# Side-chain replacements in a nanobody against a bacterial TOBE domain

## The starting interface

The starting design was a 123-residue nanobody (VHH), modelled with all three complementarity-determining regions (CDRs) against a bacterial TOBE domain-containing protein.

Target sequence: MNILKGEIENIKVSGSLSLVHINVLKTRISAIVIDTPKTEPFLKIGNNIDVVFKETEVIIGKGIHHNISMQNKFIGNILSIESRDLLSKLVVNTSVGKITSIITTNAVKQLELEIGTEVTAMVKTNEIMLSE

Starting nanobody: DVQLVESGGGLVQPGGSLRLSCAASGFTLSDYIVGWFRQAPGKEREFIGAIVWVFGATFYAVSVKGRFTISRDNSKNTLYLQMNSLRPEDTAVYYCAATTSLDFENEGNYLYWGQGTLVTVSS

Structures and outcomes were computed, not measured, with each replacement judged by how a structure prediction model rated the interface. Numbering runs sequentially along each chain and follows no antibody scheme.

CDR2 supplied much of the contact. Its Phe55 lay against target Glu82, Arg84, Leu87, Ser88, Lys89 and Ile102, flanked by binder Val52 and Val54, while binder Phe59 met target Met1, Lys54 and Glu55. In CDR3, Leu102 rested on target Thr56, Ile102 and Ile103, Phe104 touched target Lys54 and Thr56, and Glu105 formed a salt bridge with the same lysine. From CDR1, Asp31 contacted target Leu86, close to the like charge of target Asp85. Each variant was made from the best design so far and compared with it.

## The CDR2 aromatic and the CDR3 contacts

F55Y lowered the predicted affinity. The model could not place this variant with confidence, so its contacts are unknown. Tyrosine adds only a hydroxyl, which suggests that the closely surrounded ring had little room for a polar extension.

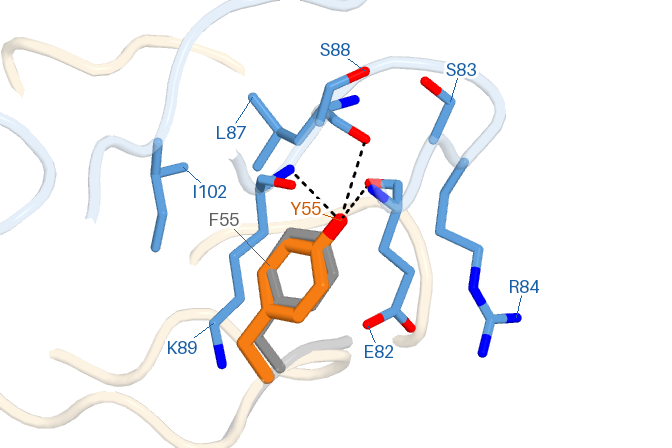
F55Y is shown with the old side chain in gray, the new one in orange and target residues, including Arg84, Leu87 and Lys89, in blue. The close-ups each come from a single predicted structure, whose polar contacts are dashed; the discussion ignores those that don't recur across predictions.

With E105Y, predicted affinity was also lower. No reliable arrangement emerged, but a neutral tyrosine cannot reproduce the salt bridge to target Lys54, and that loss may account for the result.

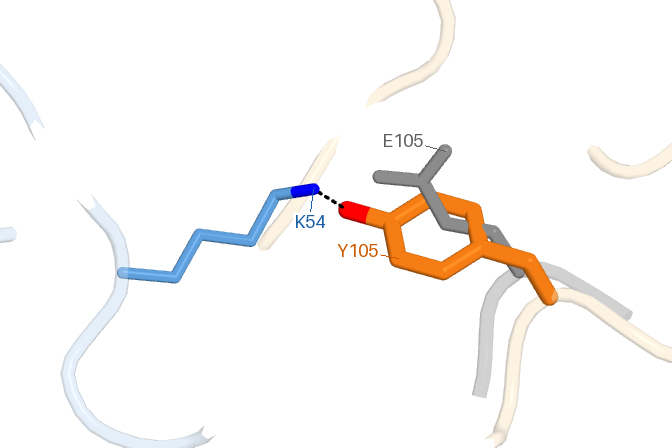
E105Y is shown beside target Lys54.

The pair L102S+E105D gave a lower predicted affinity and an uncertain pose. Serine removed most of the nonpolar surface that had met target Ile102 and Ile103, while aspartate kept the charge but shortened its reach toward target Lys54. Either could have been responsible.

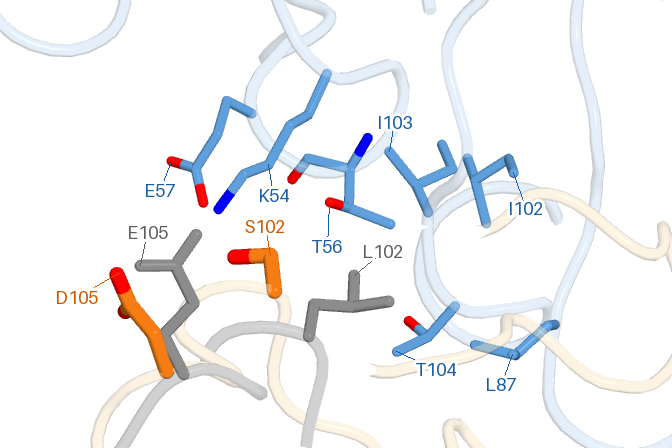
L102S+E105D is shown with target residues including Lys54, Thr56, Ile102 and Ile103.

## The CDR2 flank

A57I raised the predicted affinity and was carried forward. The alanine had only grazed target Glu55 and Ile102, whereas isoleucine settled against Glu55, and binder Phe59 gained contact with target Thr56. The larger, branched side chain probably filled space that a methyl group had left open.

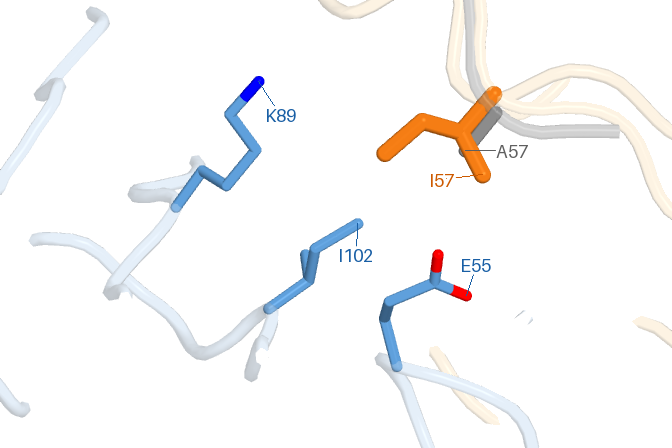
A57I is shown with target Glu55, Lys89 and Ile102.

On this background, predicted affinity fell with F59M. Methionine met target Met1, Lys54 and Thr56, as the ring had. Binder Ile57 also gained contact with target Lys89 and Ile102, and binder Thr58 formed a backbone hydrogen bond with target Met1, so the contacts do not explain the decline.

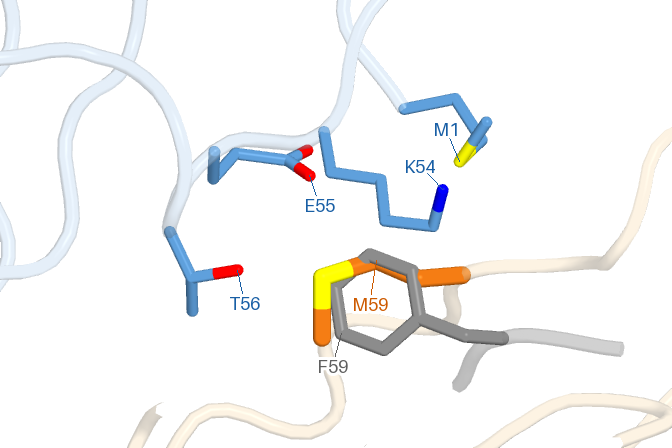
F59M is shown with target Met1, Lys54, Glu55 and Thr56.

## CDR3 and neighbouring loops

Predicted affinity was far lower for L102H. In the best design so far, the leucine lay against target Leu87 and Ile103; with histidine, no dependable pose was found. A polar, rigid ring is plausibly a poor partner for these aliphatic side chains.

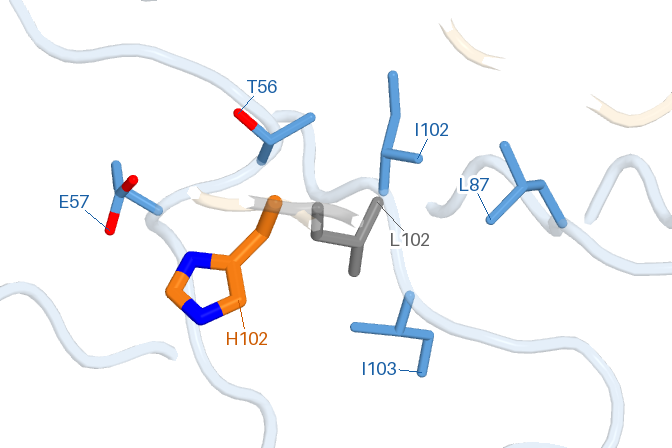
L102H is shown with target residues including Leu87, Ile102 and Ile103.

F104I+L111I gave a higher predicted affinity, and both replacements joined A57I. Binder Ile104 kept the phenylalanine's contact with target Lys54 but not with Thr56, and binder position 111 had no steady contact before or after. Elsewhere, binder Glu105 came to lie against target Lys54, binder Asp103 approached the like-charged target Glu57, and binder Ile57 eased away from target Glu55. CDR3 may have settled differently, but neither replacement can be credited alone.

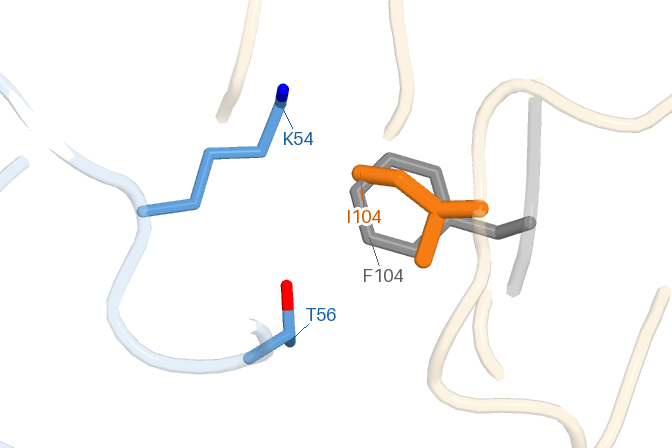
F104I is shown with target Lys54 and Thr56.

L102Y lowered the predicted affinity sharply. The leucine had fitted against target Thr56, Ile102 and Ile103, and the variant could not be positioned reliably. Tyrosine may be too long and flat for that site.

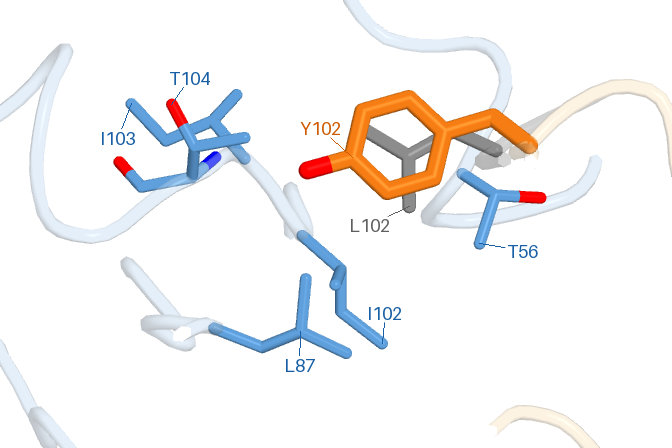
L102Y is shown with target residues including Thr56, Ile102 and Ile103.

A much lower predicted affinity followed F55Q+L102S, again without a trustworthy pose. Polar side chains replaced both the ring beside target Leu87 and the leucine beside target Ile103. Loss of hydrophobic contact is the likely cause, although the share of each replacement is unknown.

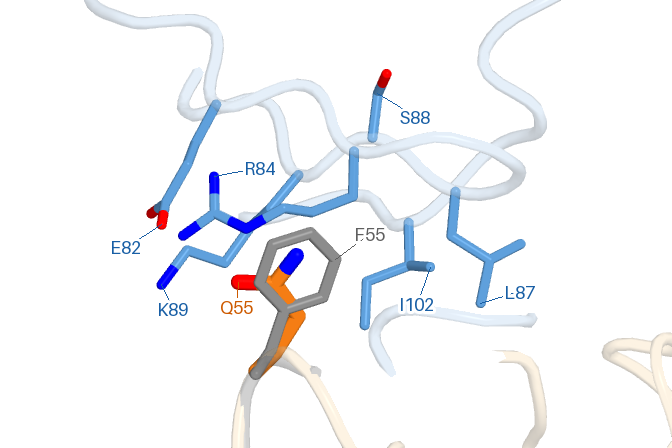
F55Q is shown, with the variant laid onto the earlier design's pose, among target residues including Arg84, Leu87 and Lys89.

For D31V+L102F, predicted affinity was far lower and the placement unresolved. Valine removed a negative charge near target Asp85, and phenylalanine kept binder position 102 hydrophobic. Together with the other variants there, this suggests that leucine's shape mattered as well as its nonpolar character, though D31V may have contributed.

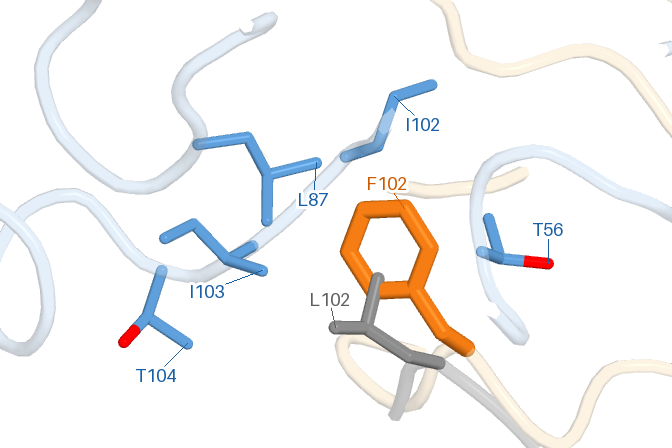
L102F is shown, with the variant laid onto the earlier design's pose, among target residues including Thr56, Ile102 and Ile103.

## CDR1 and the charged rim

I33Y left the predicted affinity far lower. Binder Ile33 had only brushed target Thr56 and Leu87, and the tyrosine variant had no well-defined pose. Light contact apparently did not mean that there was room for an aromatic ring.

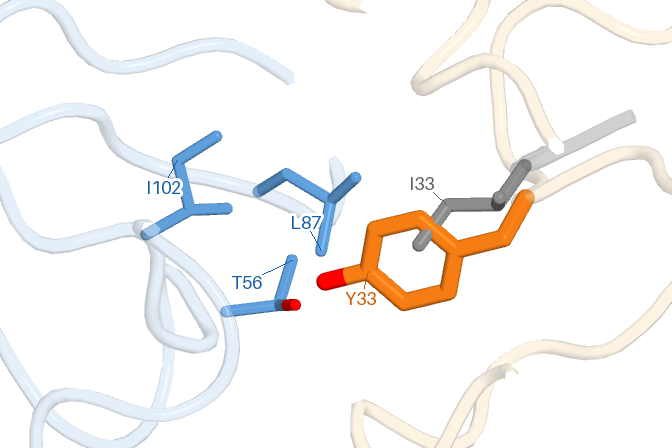
I33Y is shown with target Thr56, Leu87 and Ile102.

Predicted affinity also dropped steeply with I33L+F59T. Binder Leu33 made the same glancing contacts as isoleucine, while binder Thr59 retained target Met1 and Lys54 but lost Thr56. Binder Ile57 gained contacts and binder Asp31 moved away from target Asp85, without rescuing the design. Threonine may have been too short, but its effect was not isolated.

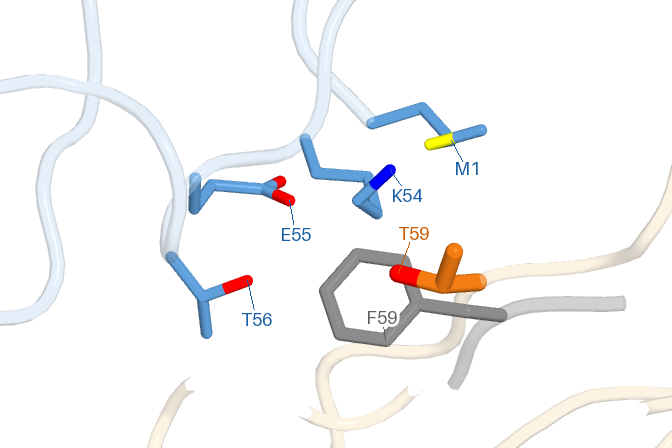
F59T is shown with target Met1, Lys54, Glu55 and Thr56.

I57E reduced the predicted affinity. Where isoleucine had lightly touched target Glu55, Lys89 and Ile102, glutamate formed a salt bridge with the lysine and lay against the isoleucine. However, it also sat near the negative charge of target Glu55, and binder Val52 lost contact with target Ile102. Repulsion and the cost of partly burying a charge may have outweighed the new ion pair.

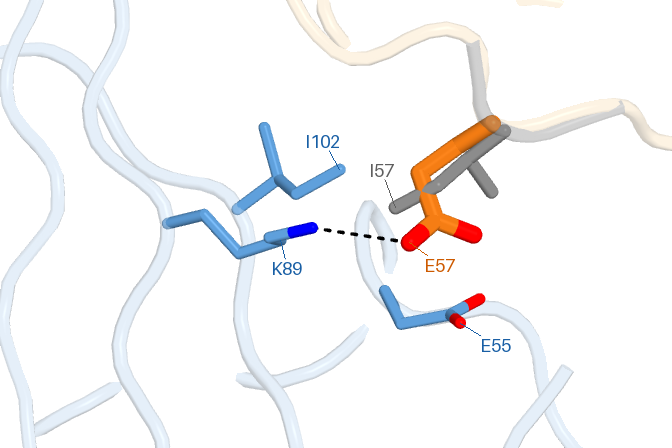
I57E is shown with target Glu55, Lys89 and Ile102.

The variant D31R+D103N had a far lower predicted affinity. Both binder aspartates had been near like charges, target Asp85 and Glu57 respectively. The arginine lay against target Leu86 without forming a salt bridge, and the asparagine scarcely reached target Glu57. Removing these apparent repulsions might have been expected to help, and the contacts leave the large decline unexplained.

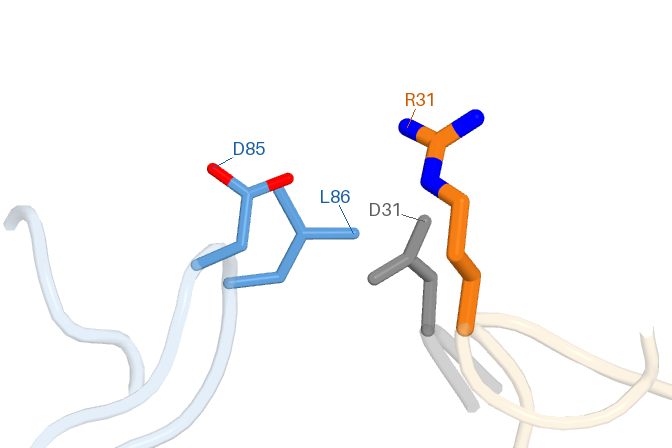
D31R is shown with target Asp85 and Leu86.

## The two sides of CDR2

With V52W, predicted affinity was much lower. The small binder valine had contacted target Ile102, and the model gave no reliable placement with tryptophan. Its bulky indole probably crowded the interface.

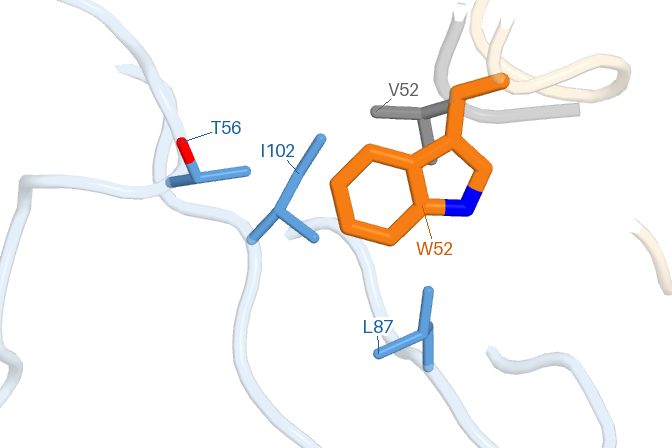
V52W is shown with target Thr56, Leu87 and Ile102.

F59M, now made in the presence of F104I+L111I, raised the predicted affinity and was kept. Methionine again preserved the contacts with target Met1, Lys54 and Thr56, and binder Ile57 closed onto target Glu55, Lys89 and Ile102. Binder Asp103 moved away from target Glu57, while binder Val52 and Ile104 lost their respective contacts with target Ile102 and Lys54. Since the same replacement had been unfavorable earlier, its effect appears to depend on CDR3, perhaps because binder positions 59 and 104 both bordered target Lys54.

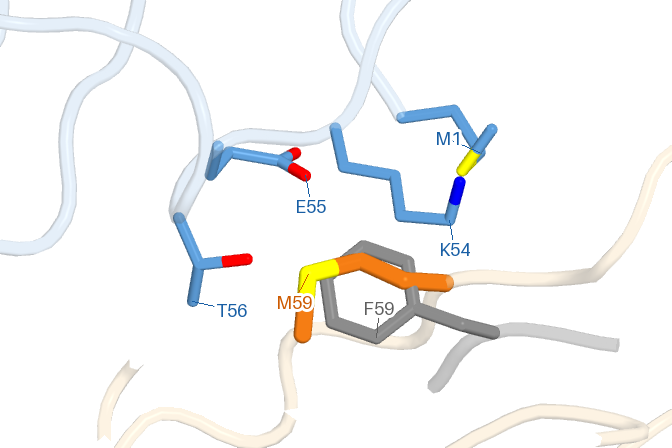
F59M is shown with target Met1, Lys54, Glu55 and Thr56.

## The assembled interface

The best design overall carried A57I+F59M+F104I+L111I. Its predicted affinity was far higher than that of the start, and its interface was modelled with confidence.

Final nanobody: DVQLVESGGGLVQPGGSLRLSCAASGFTLSDYIVGWFRQAPGKEREFIGAIVWVFGITMYAVSVKGRFTISRDNSKNTLYLQMNSLRPEDTAVYYCAATTSLDIENEGNYIYWGQGTLVTVSS

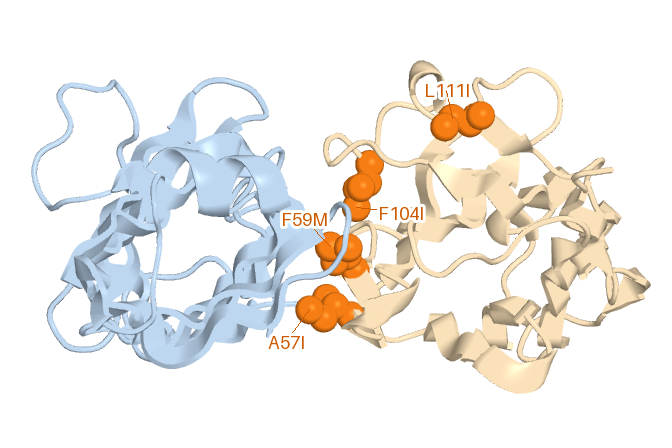
The whole final complex is shown with the target in pale blue, the binder in pale orange and the side chains that differ from the start as orange spheres.

The predictions favor a hydrophobic centre in which binder Phe55 and Leu102 cover target Leu87 and Ile102. Every variant that altered either binder residue had a lower predicted affinity. Around this centre, they favor isoleucine at binder position 57, against target Glu55, Lys89 and Ile102, and glutamate at 105, paired with target Lys54. Methionine was preferred at binder position 59 only alongside Ile104 and Ile111. Untested support came from the backbone of binder Thr58, bonded to target Met1, and from framework Val62 and Lys65, which reached target Met129, Val52 and Ser131.

The same predictions argue against large aromatics at binder positions 33 and 52, polar or aromatic replacements for binder Leu102, added polarity at 55 and an acid at 57. Nor did they reward variants that removed like charges at the rim, although those always carried a second replacement. As modelled, this target prefers closely fitted nonpolar side chains and an intact salt bridge to its Lys54.